The target is a bacterial RNA polymerase sigma factor, possibly a single domain of one. The site combines helical surface with neighbouring loops, and the binder is a nanobody, numbered sequentially along its chain.

Target sequence: MASDFGCPDQITTLGETEEVLFKSLKKLKRPYQDVIILRKIKDLTIKETAEILGWKESKVKTTLFRGLDALRKQMEKEGYVNEKR

Starting nanobody: QVQLVESGGGLVQAGGSLRLSCAASGYTSSIFSVGWYRQAPGKERELVAGIFIGFGITYYADSVKGRFTISRDNAKNTVYLQMNSLKPEDTAVYYCAAKLRGSKRYRYWGQGTQVTVSS

The two are predicted to dock like this:
Amino acid sequence: MASDFGCPDQITTLGETEEVLFKSLKKLKRPYQDVIILRKIKDLTIKETAEILGWKESKVKTTLFRGLDALRKQMEKEGYVNEKR
Amino acid sequence: QVQLVESGGGLVQAGGSLRLSCAASGYTSSIFSVGWYRQAPGKERELVAGIFIGFGITYYADSVKGRFTISRDNAKNTVYLQMNSLKPEDTAVYYCAAKLRGSKRYRYWGQGTQVTVSS
Repeated sequence: MASDFGCPDQITTLGETEEVLFKSLKKLKRPYQDVIILRKIKDLTIKETAEILGWKESKVKTTLFRGLDALRKQMEKEGYVNEKR
Repeated sequence: QVQLVESGGGLVQAGGSLRLSCAASGYTSSIFSVGWYRQAPGKERELVAGIFIGFGITYYADSVKGRFTISRDNAKNTVYLQMNSLKPEDTAVYYCAAKLRGSKRYRYWGQGTQVTVSS
């Protein structure tokens, strides 16, 4: 990490929130983890994701929506996200 | 490779509102998150609000919860900070910063925009 010392104080808080996002993701139910990873981290299409998971495209859309909500709630539980109105 | 330009700062009376903009250009498709930071004279720079692009998840410092709202243009190149019920304590230079996908440390930073809240 010595190569990154140039801006240590300015990036740690944003980096910490990113680490909490991935930590929170790992606490979710497996289907939520899988669909979020494929769609939002690996940037696969709905169709590609459906094929990999063995799901219909509608299930991918619904599970992703619910999974992202669950991720937000998990991050709130850990004190990093306010509940949105 | 990413440039950020803040705008929308200015002088406003306590209780007033301002909307800051952070316009991104360059290789913006790689942006993983955008955050707003502020620094008052003699104080450390602090995170105010942020958004994880693509996830739609937002977060706020306790001091601004309920008063500030971060949002993103559908075109994905501009992030806004709506600041309501402003207090003199919100006076600072506000910076936006972006972190790219896969990057561990570096953020791209804007030049800053001054917000001054008079009582």

Nothing here is measured: the structures are modelled, and every effect on binding is a computational judgement of the modelled interface. Each design mutates the template, the best nanobody so far.

## Position 101

What happens with R101N in CDR3? Predicted binding is unchanged, and the template stays. The arginine only brushes target K40, I41 and D43, so there is probably little to lose. Asparagine finds no lasting partner, and the nanobody shifts.

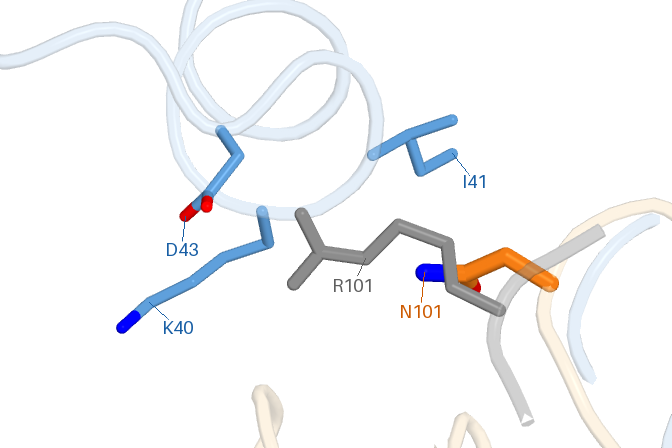
R101N beside target K40, I41 and D43, with the old side chain gray, the new one orange and target residues blue. In every panel, a dashed line is a polar contact in that particular model; a bond that most other predictions lack is treated as absent in the text.

## Position 58

How does T58L in CDR2 fare? Predicted affinity increases, making this the template. Threonine grazes target V81 and N82, whereas leucine packs against V81, N82 and E83 and forms a backbone-to-backbone hydrogen bond with V81.

As the nanobody repositions, its G56 pairs backbones with target E83 and its I57 reaches Y80, though its G54 loses a hydrogen bond to K40. The gain may come from CDR2 lining up along this target loop.

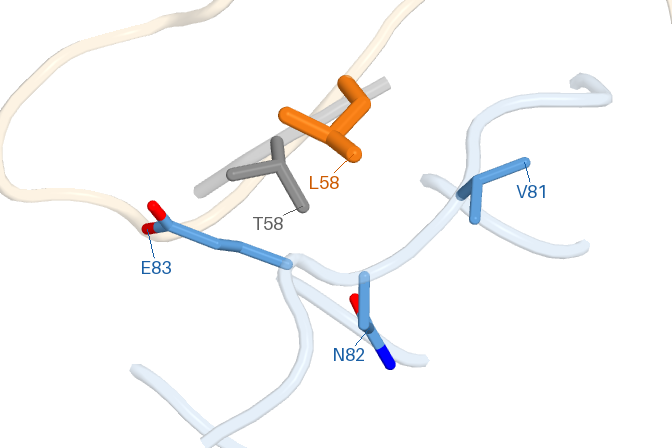
T58L with target V81, N82 and E83.

## Position 99

And K99N in CDR3? It outperforms in silico and is carried forward. Lysine's salt bridge with target E18 becomes a hydrogen bond from asparagine. A short, neutral side chain may fit here more easily than a long, charged one.

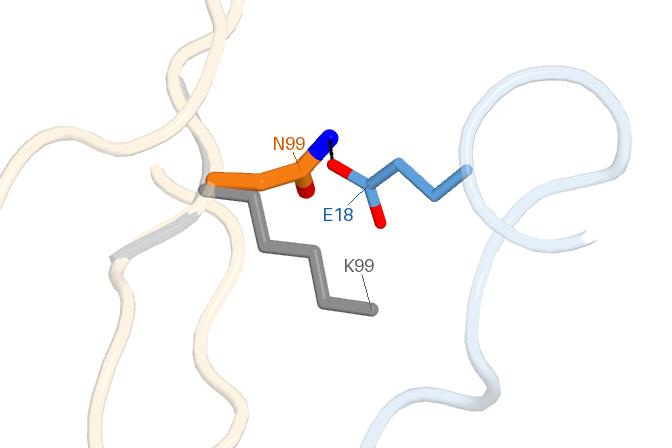
K99N with target E18, the old binder overlaid on the new pose.

## Position 105

Does R105K in CDR3 matter? It is predicted to be advantageous and joins the template. Arginine skims target I11 through L14, and lysine makes no steady contact. Any benefit seems indirect: the binder's framework Y37 gains a hydrogen bond to the target's L14 backbone, and G54 recovers its bond to K40.

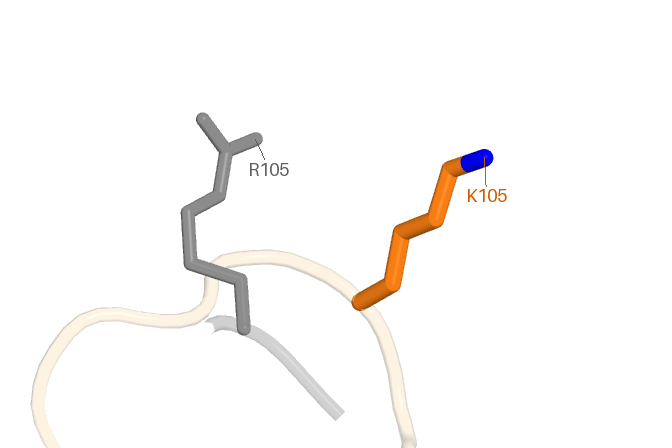
R105K, the old binder overlaid on the new pose, with no target residue close enough to draw.

## Position 51

What about I51K in CDR2? Predicted affinity decreases, so it is set aside. Isoleucine hardly reaches target E83, while lysine forms a salt bridge with it. Binder L47 loses its packing against target L14, but the contacts do not clearly explain the decline.

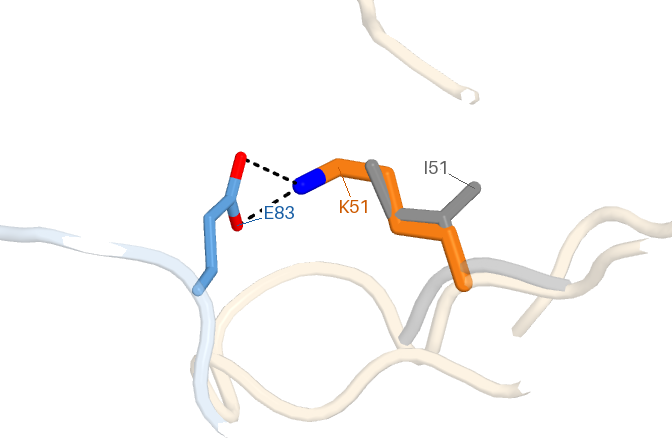
I51K with target E83, the old binder overlaid on the new pose.

## Positions 33 and 101

What comes of pairing S33W in CDR1 with R101P? The design is expected to be a much weaker binder and is dropped. Serine's hydrogen bond to target E18 gives way to tryptophan packing on T17. Arginine, which by now packs against target I41 and forms a salt bridge with D43, becomes a proline that merely grazes I41. The nanobody moves, and this design cannot separate the two effects.

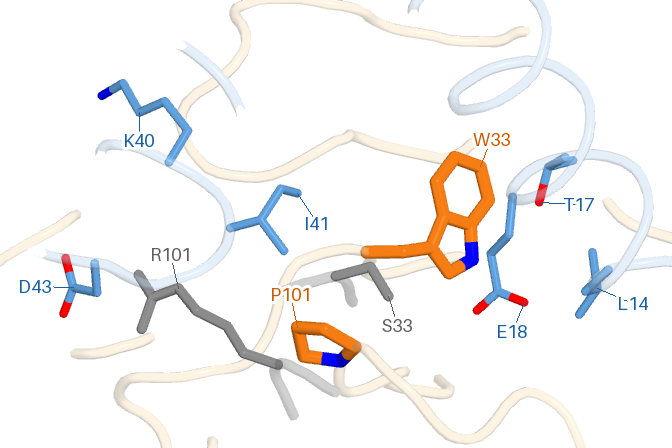
S33W and R101P with target L14, T17, E18, K40, I41 and D43.

## Position 57

How much difference does I57L in CDR2 make? Predicted binding is sharply reduced, and isoleucine stays. It packs against target L71, R72, M75 and Y80, while leucine keeps only R72 and M75. The binder shifts, loosening its framework contacts with target T13 and L14. These side chains are isomers, so the branching position probably determines the fit.

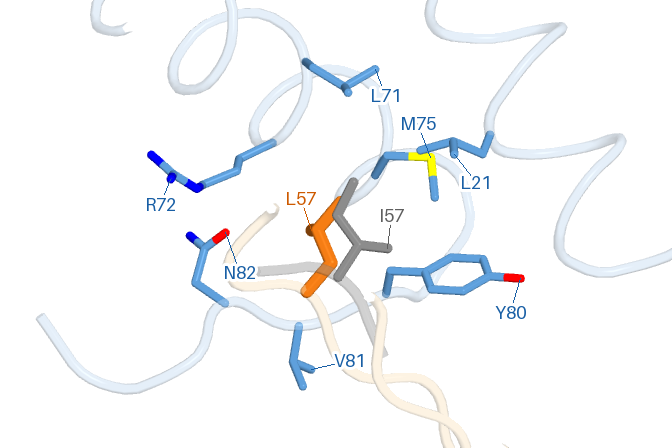
I57L with target L21, L71, R72, M75, Y80, V81 and N82.

## Alanine at 56

What does G56A in CDR2 do? It is predicted to be very damaging and is not kept. The backbone hydrogen bond with target E83 survives, so the contacts offer no explanation. The loop may need a backbone shape that glycine adopts most easily.

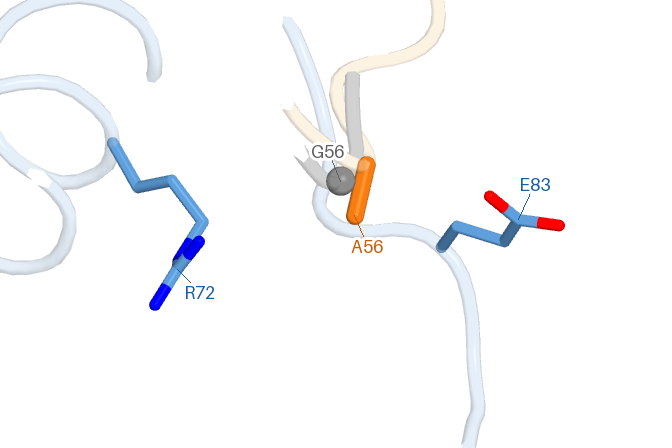
G56A with target R72 and E83.

## Glutamate at 56

And G56E? It underperforms badly in silico, so glycine remains. Glutamate keeps the backbone bond and adds salt bridges with target R72 and K84, but the nanobody shifts and its Y37 and L47 lose their hold on T13 and L14. Together with alanine, this suggests that the position has little tolerance for a side chain.

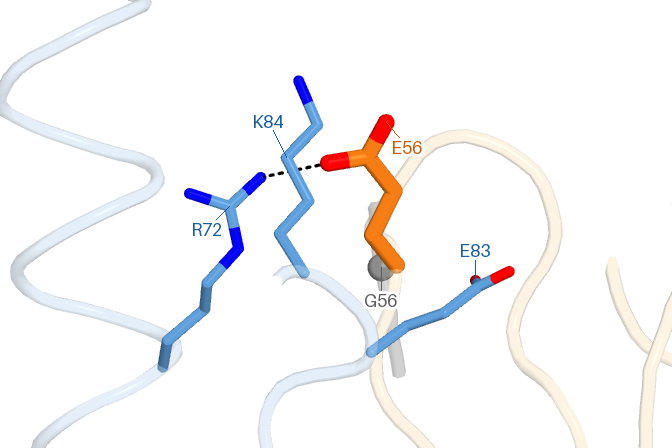
G56E with target R72, E83 and K84.

## Position 55

What follows from F55L in CDR2? This design is expected to be a weaker binder, and the template stands. Phenylalanine packs against target L21, K40, L68 and L71. Leucine retains L21, K40 and a backbone hydrogen bond to R72, but loses L68 and L71 as the binder moves. The larger ring likely fills this greasy patch better.

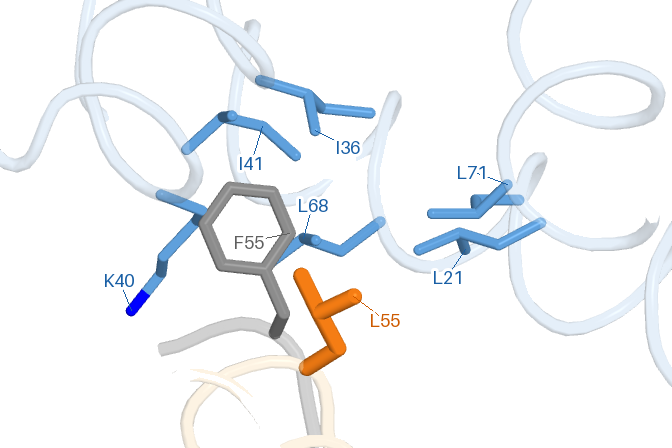
F55L with target L21, I36, K40, I41, L68 and L71.

## Positions 51 and 107

How does I51K fare alongside R107S in CDR3? Predicted binding is improved, and both mutations enter the template. K51 again forms a salt bridge with target E83, while neither residue at 107 contacts the target steadily. Binder L47 gains a backbone pairing with target T12, and R101 a hydrogen bond to the K40 backbone.

Since I51K alone underperforms in silico, R107S appears to tip the balance. Whether it needs the lysine is untested.

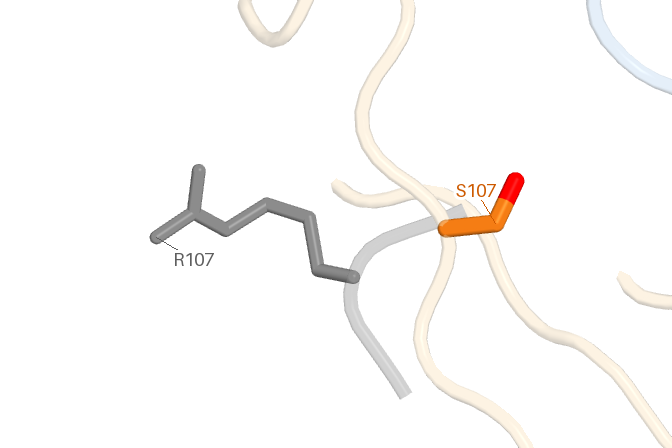
R107S, with no target residue close enough to draw.

## Threonine at 58

What if L58T restores the starting residue? It is predicted to be tolerated, with no gain, so leucine stays. Threonine keeps the backbone bond with target V81 and the packing on E83, adding a hydrogen bond to E83. In this template, backbone pairing seems to matter more than the choice between these side chains.

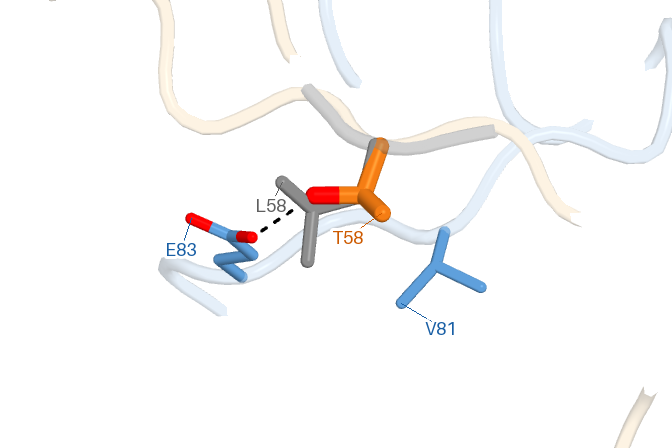
L58T with target V81 and E83.

## Positions 33 and 58

And S33W together with L58T? Predicted affinity decreases steeply, and the pair is discarded. T58 makes the same contacts as when introduced alone, which points to the tryptophan. It packs on target L14 and T17 but gives up serine's hydrogen bond to E18. Its bulk probably displaces the nanobody, whose F32 leaves target F22 and whose Y37 leaves L14.

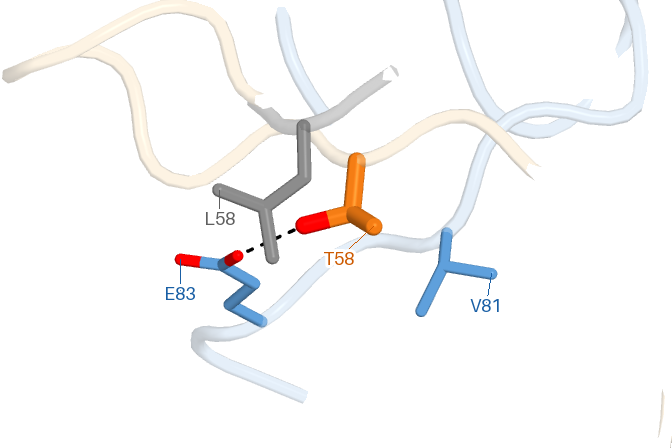
L58T with target V81 and E83.

## Position 35

What is the effect of G35H in CDR1? The design strongly underperforms in silico, leaving the template as it is. Glycine lies just within reach of target L14, whereas histidine packs against T17 and hydrogen-bonds to it. Meanwhile, binder Y37 and L47 lose their bonds to the target backbone at L14 and T12. The added ring may hold that stretch away from the framework.

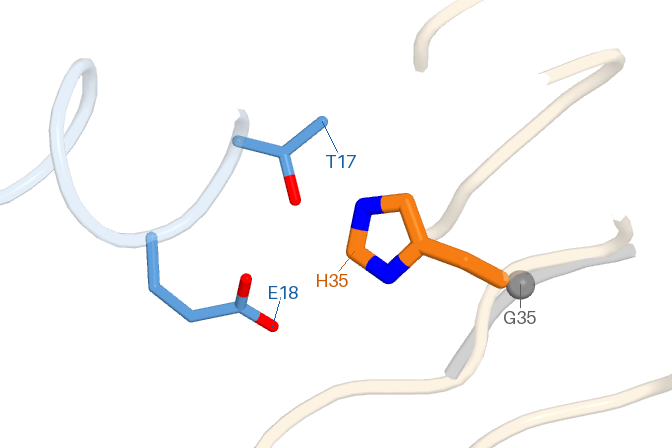
G35H with target T17 and E18, the old binder overlaid on the new pose.

## Leucine at 57

How does I57L behave in the updated template? Again it is predicted to be highly damaging and is left out. Leucine once more misses target L71 and Y80, reinforcing the inference that isoleucine's shape suits this spot.

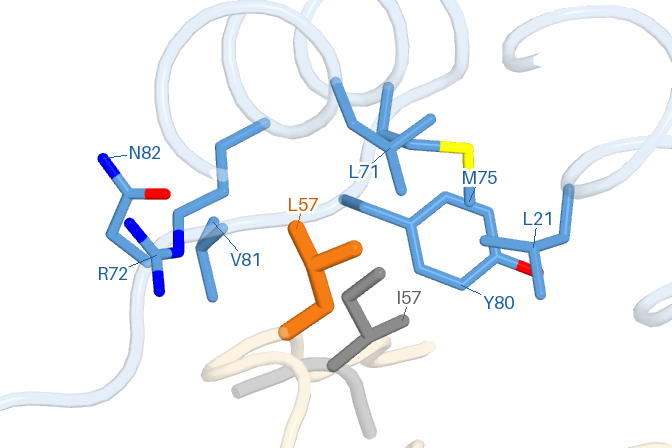
I57L with target L21, L71, R72, M75, Y80, V81 and N82.

## Position 52

What does F52L in CDR2 bring? Predicted binding is reduced, so phenylalanine is retained. Its ring spans target T17, E18, L21 and Y80, while leucine reaches only T17 and L21. Binder I57 also loses target L71, and Y59 loses T17, suggesting that the ring supports its neighbours' packing.

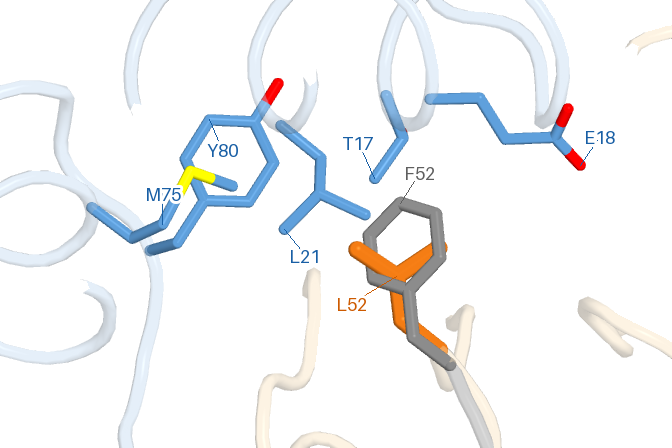
F52L with target T17, E18, L21, M75 and Y80.

## What this target wants

The best design carries I51K, T58L, K99N, R105K and R107S. It is expected to be a much stronger binder than the starting nanobody, and its interface is modelled with confidence.

Final nanobody: QVQLVESGGGLVQAGGSLRLSCAASGYTSSIFSVGWYRQAPGKERELVAGKFIGFGILYYADSVKGRFTISRDNAKNTVYLQMNSLKPEDTAVYYCAANLRGSKKYSYWGQGTQVTVSS

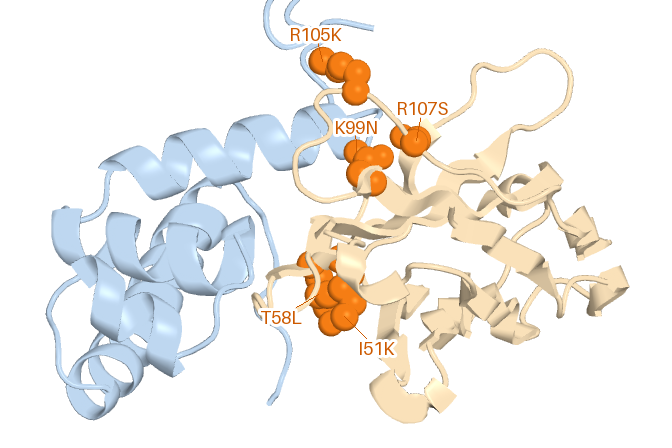
The final complex, with the target pale blue, the binder pale orange and side chains that differ from the start as orange spheres.

The predictions favor a hydrophobic CDR2 core: aromatic F52 and F55 with branched I57, together covering target L21, L68, L71, M75 and Y80. Beside it, they favor glycine at binder 56 and leucine or threonine at 58, pairing backbones with target E83 and V81. Lysine at 51 is favored only in company with R107S.

At target E18, the preferred partners are small and polar, binder S33 and N99. Glycine at binder 35 appears to leave room for framework Y37 and L47 to hold target T12 through L14.

The predictions argue against leucine at binder 52, 55 or 57, bulk at 33 or 35, and side chains at 56. They also discourage adding a salt bridge or hydrogen bond at the expense of the existing fit.